Designing an antibody against ribonuclease VapC

Our target is the bacterial ribonuclease VapC: MIVVDSDVLAYLHLPGEFTDEAERLLEADSDWHVPILWRSEFRNILAGYLRRGVLSFDRACAIQREAEELLNGGEHEVDSMQVLELVRASDCSAYDCEFAAVAQALGATLVTTDAKLLKAFPAITRSLVAR

We start from this antibody Fv, numbered sequentially along each chain: VH: EVQLVESGGGLVQPGRSLRLSCTASGFTSGIRQISWVRQAPGKGLEWVAEIVKQLKLVHTEYAESVKGRFTISRDDSKSIVYLQMNSLRTEDTALYYCTRFLFKKIPGTPGTVAVMDVWGKGTTVTVSS VL: DIQMTQSPSSVSASVGDRVTITCRASQSILNLLNWYQQKPGKAPKLLIYAASNLESGVPSRFSGSGSGTDFTLTISSLQPEDFASYFCQQRHNDRWTFGGGTKVEME

Modelled complex:
Amino acid sequence: MIVVDSDVLAYLHLPGEFTDEAERLLEADSDWHVPILWRSEFRNILAGYLRRGVLSFDRACAIQREAEELLNGGEHEVDSMQVLELVRASDCSAYDCEFAAVAQALGATLVTTDAKLLKAFPAITRSLVAR
Amino acid sequence: EVQLVESGGGLVQPGRSLRLSCTASGFTSGIRQISWVRQAPGKGLEWVAEIVKQLKLVHTEYAESVKGRFTISRDDSKSIVYLQMNSLRTEDTALYYCTRFLFKKIPGTPGTVAVMDVWGKGTTVTVSS
Amino acid sequence: DIQMTQSPSSVSASVGDRVTITCRASQSILNLLNWYQQKPGKAPKLLIYAASNLESGVPSRFSGSGSGTDFTLTISSLQPEDFASYFCQQRHNDRWTFGGGTKVEME
Repeated sequence: MIVVDSDVLAYLHLPGEFTDEAERLLEADSDWHVPILWRSEFRNILAGYLRRGVLSFDRACAIQREAEELLNGGEHEVDSMQVLELVRASDCSAYDCEFAAVAQALGATLVTTDAKLLKAFPAITRSLVAR
Repeated sequence: EVQLVESGGGLVQPGRSLRLSCTASGFTSGIRQISWVRQAPGKGLEWVAEIVKQLKLVHTEYAESVKGRFTISRDDSKSIVYLQMNSLRTEDTALYYCTRFLFKKIPGTPGTVAVMDVWGKGTTVTVSS
Repeated sequence: DIQMTQSPSSVSASVGDRVTITCRASQSILNLLNWYQQKPGKAPKLLIYAASNLESGVPSRFSGSGSGTDFTLTISSLQPEDFASYFCQQRHNDRWTFGGGTKVEME
């Protein structure tokens, strides 16, 4: 059981530089968890791809649907006060802190590529990319 | 080290069929995003067809010049992408490259650009009476 | 599909010359244009991505500029290994198009 951020999901669904790492992560542990905010973040990533002409509309819709299917049963509401405590303890955005809050609540590791999250919460985060 | 090797080229008469293979090696998680690009003798590059498979989704696209005649497919157990070329014409005479593409991060921005970063050496198809 | 018009189709030049190649898209592609180099008998190789970003290992004498519809590749001082063909390329709505190519030849 692990928590993943939106960039890990993007690498998994939109093949790029670290897609191999994202797929190995999925093969090693298929029990992925996220805050419900992930839907809005992933839609916004796809919206950027659509506006730039990177993807066709039909492909963007299929990708969002597949990501929602993958994360079915692994979506979590977060406690607002817990999120604000994590914001207070770091330089991370509230959005990023929601992922950290899910990891704390579950006693799970958050896998991320975000340097701020890795620095702020080293006890509960792990890098997707080997250094 | 990812590598792409094309095979199956040859001399064929117009109206006949030929199947090209693109064998991938060094991919730990399999083939994801593969295009075929061709180059007629002394001419430029022309994109032909593309297959993308990521997780469960499969998507194919074709250039208008080959749509309805060519079919791209894959066999994941063998790490092979196929290009079935039917109703061949003399205009299809070319060196056929298999290439991998990915979405590459643009420095200093949140955006990406698609690039063809791995190319095979190509296989020659000659369509002649 | 987006058409890519590349010019000139060929250029004769000497070592040390400045060479400029242009590419025009039939509609705006923002900065999402790539340049490839192809030496005789070889597969194409990525040179510049997203208009102006040098791929790893590409010499600094290569530069790219432009956005929207008009793009330029410049070789500031031509070297012997730069005699090759150059292609611009873009992807839009899951389809690729290349420019017609520019052959850079020894004068």

The structures and binding effects we discuss may be plausible, but all are computed and none is measured.

1. We begin with H:F103->Y and H:G111->A, where H: and L: mark the antibody's heavy and light chains and target residues carry no prefix. H:F103 rests against L14 and V54 and shares a backbone hydrogen bond with P15, while H:G111 grazes R52. The pair ranks about the same, so we keep the starting design. Tyrosine preserves those contacts and adds Y49, and alanine still only grazes R52. Either aromatic ring seems to suit this patch.

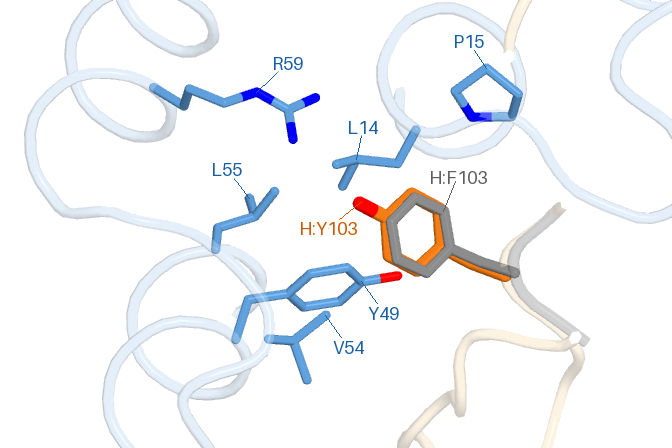
H:F103->Y near L14, P15, Y49 and V54, with the old side chain gray, the new one orange and target residues blue. The close-ups each come from a single predicted structure, whose polar contacts are dashed; the text goes by what most predictions agree on, which may be fewer bonds.

2. Next come H:R32->L, H:F103->L, L:H92->N and L:D94->W. Besides the phenylalanine's contacts, these involve H:R32's salt bridges with D20 and E23, L:H92's contact with G53, and L:D94's hydrogen bonds to S56 and salt bridge with R59. The result ranks far worse and is dropped. Its pose is too uncertain to interpret, though removing charged partners from two sites is a plausible cause.

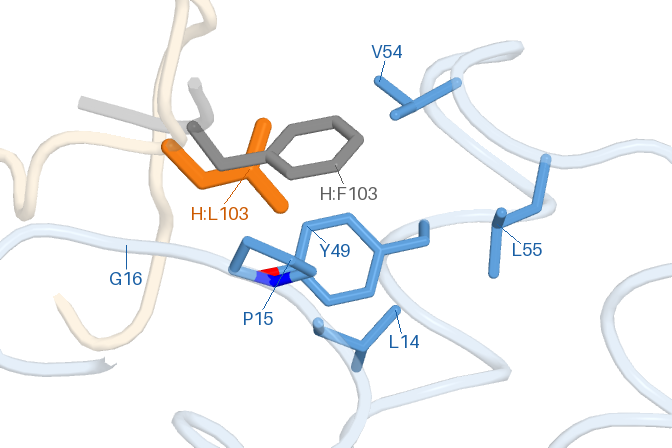
H:F103->L near L14, P15 and V54.

3. Now take H:T112->V alone, where the threonine hydrogen-bonds to Y49. This is computed to be favorable and becomes the best design so far. Valine, similar in shape but with a methyl replacing the hydroxyl, lies against both Y49 and V54. Nonpolar packing appears to be worth more here than the hydrogen bond.

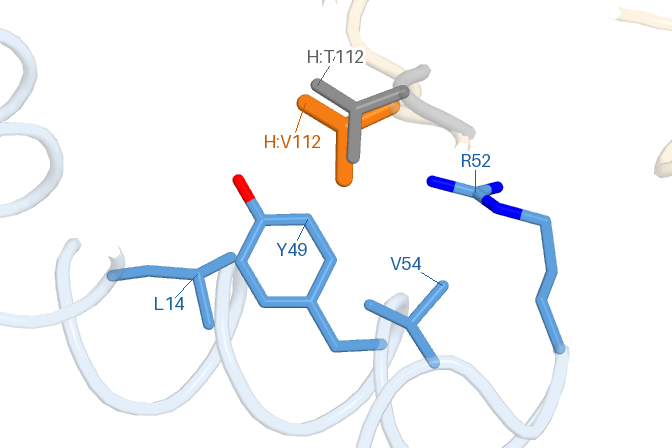
H:T112->V beside Y49 and V54.

4. This step pairs H:S29->L with H:L55->V. The serine currently hydrogen-bonds to D20, and H:L55 sits against L12, H13 and E66. The ranking hardly moves, and neither is kept. The new leucine meets D20, E23 and R24, and valine retains the old neighbors while adding a backbone hydrogen bond to E66. However, H:S29 and H:T28 lose their bonds to D20, so gains and losses may cancel.

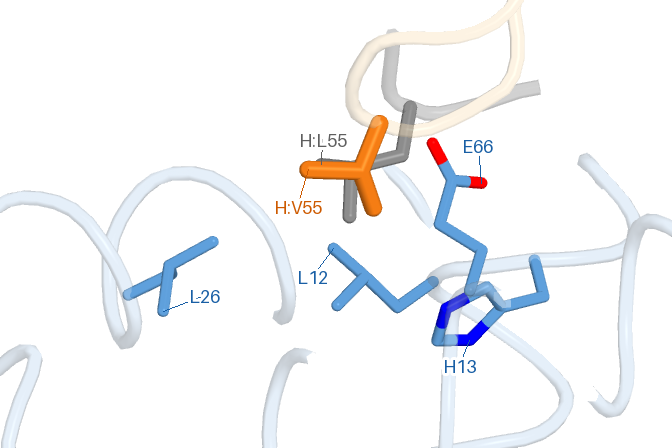
H:L55->V near L12, H13 and E66.

5. Consider H:V52->D, H:V112->L, L:L30->D and L:D94->N together. H:V52 touches R59, H:V112 touches Y49 and V54, L:L30 leans on R52, and L:D94 engages S56 and R59. The combination ranks worse, so we set it aside. Both new aspartates merely brush their arginines, leucine loses V54, and asparagine keeps the S56 bond without the R59 salt bridge. Lost packing and charge pairing probably outweigh a new bond from H:Q54 to H13 and the easing of a like-charge approach between L:R91 and R59.

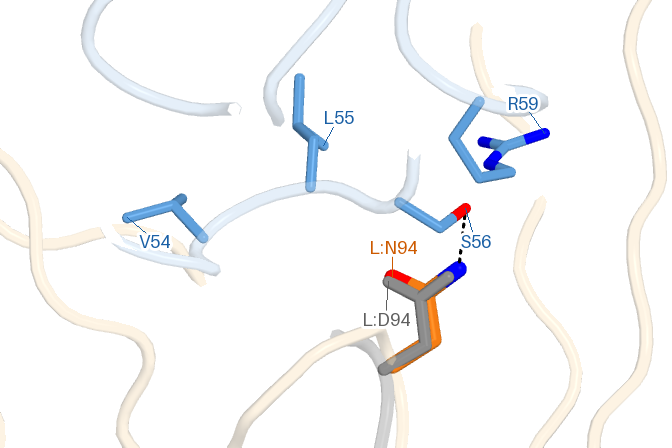
L:D94->N beside S56 and R59.

6. What about H:Q54->H? The glutamine hydrogen-bonds to R59 and contacts I63. The substitution is computed to be neutral and is not retained. Histidine lies against R59 and I63 and bonds to the backbone of H13, apparently an even exchange of one hydrogen bond for another.

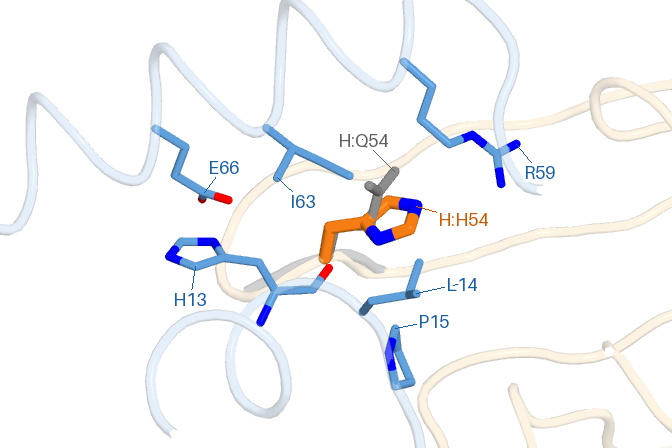
H:Q54->H among H13, R59 and I63.

7. H:Q54->H returns with L:D94->E. The glutamine starts as before, and the aspartate has its S56 hydrogen bond and R59 salt bridge. Together they rank better, and both carry forward. Histidine again bonds to H13. The longer glutamate lies along the target's L55, S56 and R59, bonding to both backbone and side chain of S56. R59 now forms its salt bridge with H:E61 and gains a hydrogen bond with H:H59. Since histidine alone is neutral, glutamate likely makes the difference, by itself or in partnership.

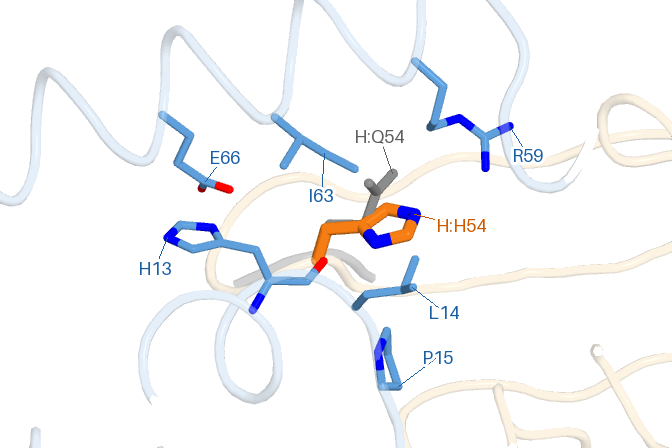
H:Q54->H in the paired design, with H13, R59 and I63.

8. We turn to H:G30->N, at a glycine with no lasting target contact. It ranks level with the best design so far, which stands. Asparagine finds no steady partner either, and neighboring H:S29 stops packing against D20 at no evident cost.

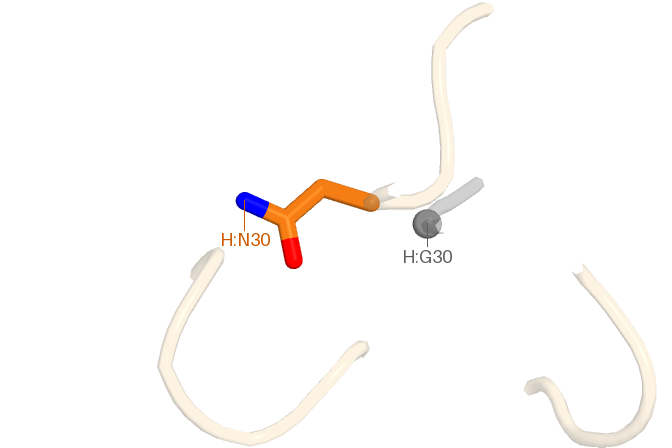
H:G30->N, with no target residue close enough to draw.

9. Now H:G30->N is joined by H:V58->I, another position without a consistent contact. The ranking is essentially unchanged, and we keep neither. H:S29 again loses its packing against D20, and neither new side chain engages the target, which probably explains the indifference.

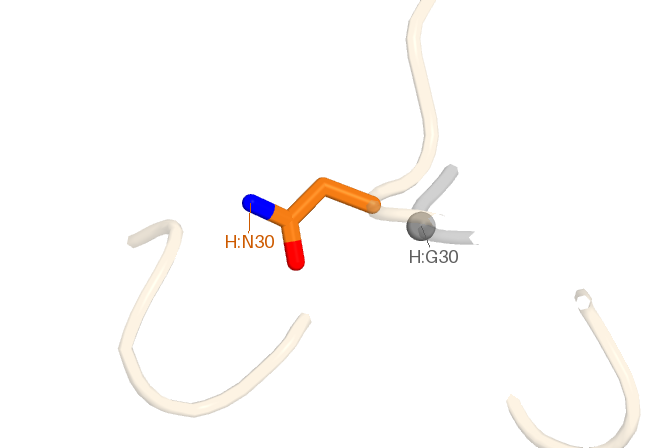
H:G30->N in the paired design, with no target residue nearby.

10. Here we have H:R32->S, H:L55->Q, H:L102->W and H:F103->M. The arginine pairs with D20 and E23, H:L55 contacts L12, H13 and E66, H:L102 skims P15 and G16, and the phenylalanine covers L14, P15 and V54. This set is computed to be strongly unfavorable and is discarded. Glutamine keeps the same neighbors and tryptophan gains G16 and E17, but serine forfeits the salt bridges and methionine no longer packs against L14 or P15. Those losses are the likely cause, echoing step 2, although we cannot separate them.

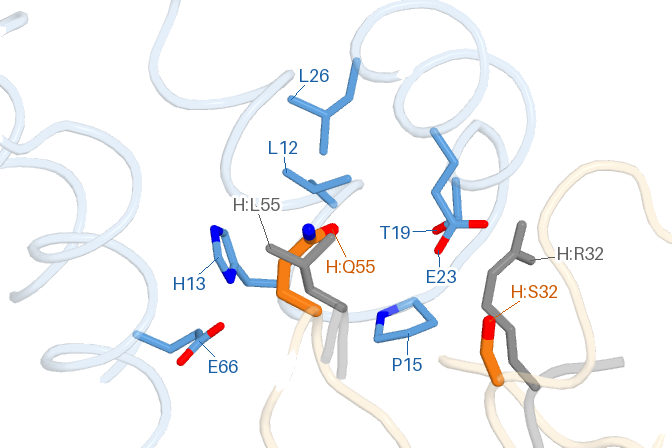
H:L55->Q and H:R32->S near L12, H13, P15, E23 and E66.

11. H:K105->Y replaces a lysine that only just reaches Y11. We see no real change in rank, so lysine stays. Tyrosine settles against Y11 and its backbone bonds to E17; the contacts do not explain why this brings no benefit.

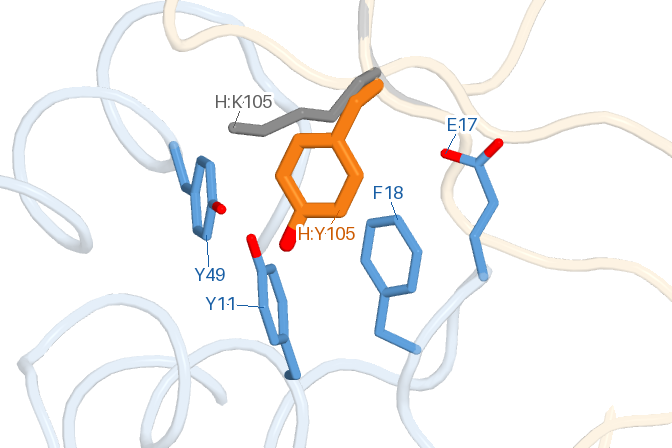
H:K105->Y beside Y11 and E17.

12. With H:V112->I we revisit the valine that touches Y49 and V54. The two versions rank alike, and valine remains. Isoleucine holds both contacts, suggesting that a slightly larger side chain fits if it branches close to the backbone, as valine does.

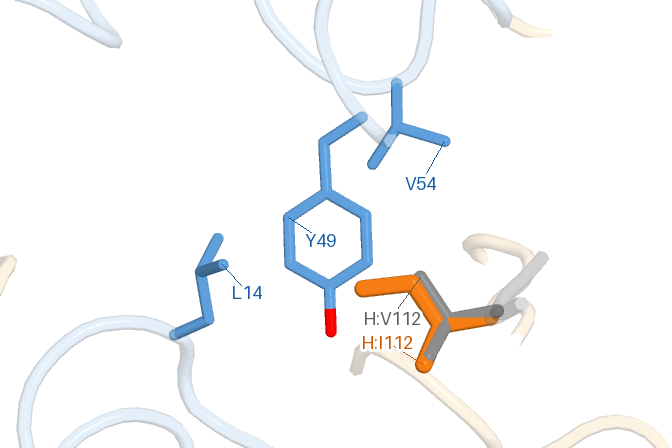
H:V112->I near L14, Y49 and V54.

13. This step combines H:G111->S, H:D117->Y, L:L30->S and L:N31->D. Of the old residues, only L:L30 has a steady contact, against R52. The design ranks better, and all four are kept. Both serines hydrogen-bond to R52 and the aspartate forms a salt bridge with it, while tyrosine has no stable contact. Elsewhere, L:H92 gains G53, and H:S29 and H:R32 lose some packing around D20 and E23. Surrounding R52's positive charge with polar partners probably drives the gain, though no single substitution can claim it.

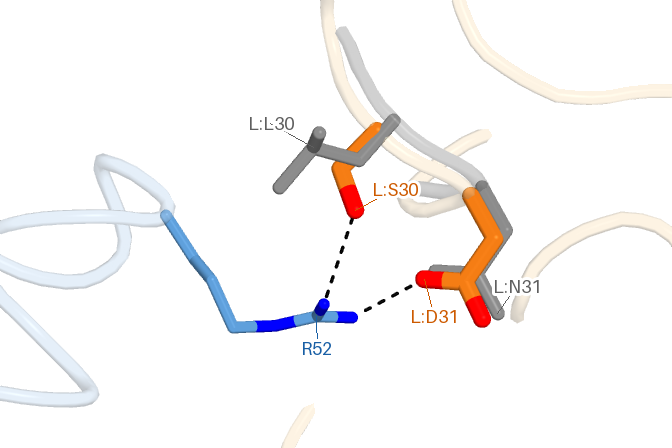
L:L30->S and L:N31->D beside R52.

14. Now H:V112->Y puts an aromatic ring where valine meets Y49 and V54. It ranks far worse, so valine is retained. Tyrosine touches Y49 but loses V54. Farther away, H:R32 leaves P15 and R59 loses its bonds to H:H59 and H:E61, although contacts appear elsewhere, including a salt bridge from L:E94 to R59. The ring may be too bulky, shifting the whole interface.

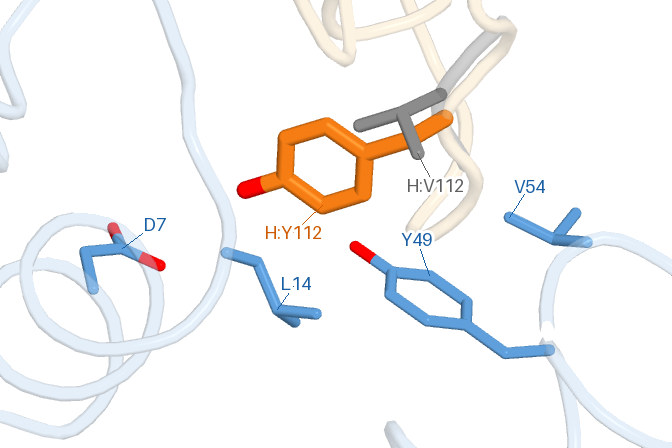
H:V112->Y near D7, L14, Y49 and V54.

The best design overall comes from step 13 and ranks far better than the start. It carries H:Q54->H, H:G111->S, H:T112->V, H:D117->Y, L:L30->S, L:N31->D and L:D94->E.

Here is its sequence: VH: EVQLVESGGGLVQPGRSLRLSCTASGFTSGIRQISWVRQAPGKGLEWVAEIVKHLKLVHTEYAESVKGRFTISRDDSKSIVYLQMNSLRTEDTALYYCTRFLFKKIPGTPSVVAVMYVWGKGTTVTVSS VL: DIQMTQSPSSVSASVGDRVTITCRASQSISDLLNWYQQKPGKAPKLLIYAASNLESGVPSRFSGSGSGTDFTLTISSLQPEDFASYFCQQRHNERWTFGGGTKVEME

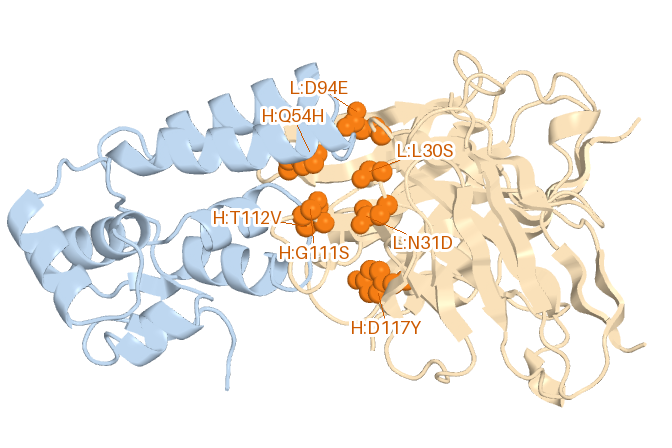
The final complex, with the target pale blue, the antibody pale orange and side chains that differ from the start as orange spheres.

So what does VapC want from a binder? The predictions favor a compact, branched nonpolar residue at H:112, valine or isoleucine, against Y49 and V54. They favor polar partners around R52, with serines at H:111 and L:30 and aspartate at L:31. Near S56 and R59, they favor glutamate at L:94, accompanied by histidine at H:54 reaching the backbone of H13. They also support keeping arginine at H:32 for D20 and E23, and an aromatic ring at H:103 over L14, P15 and V54, although that evidence comes from combined substitutions.

The same predictions argue against a bulky ring at H:112 and against combinations that strip away salt bridges and nonpolar packing. Extra contacts alone, as at H:105, do not guarantee stronger predicted binding.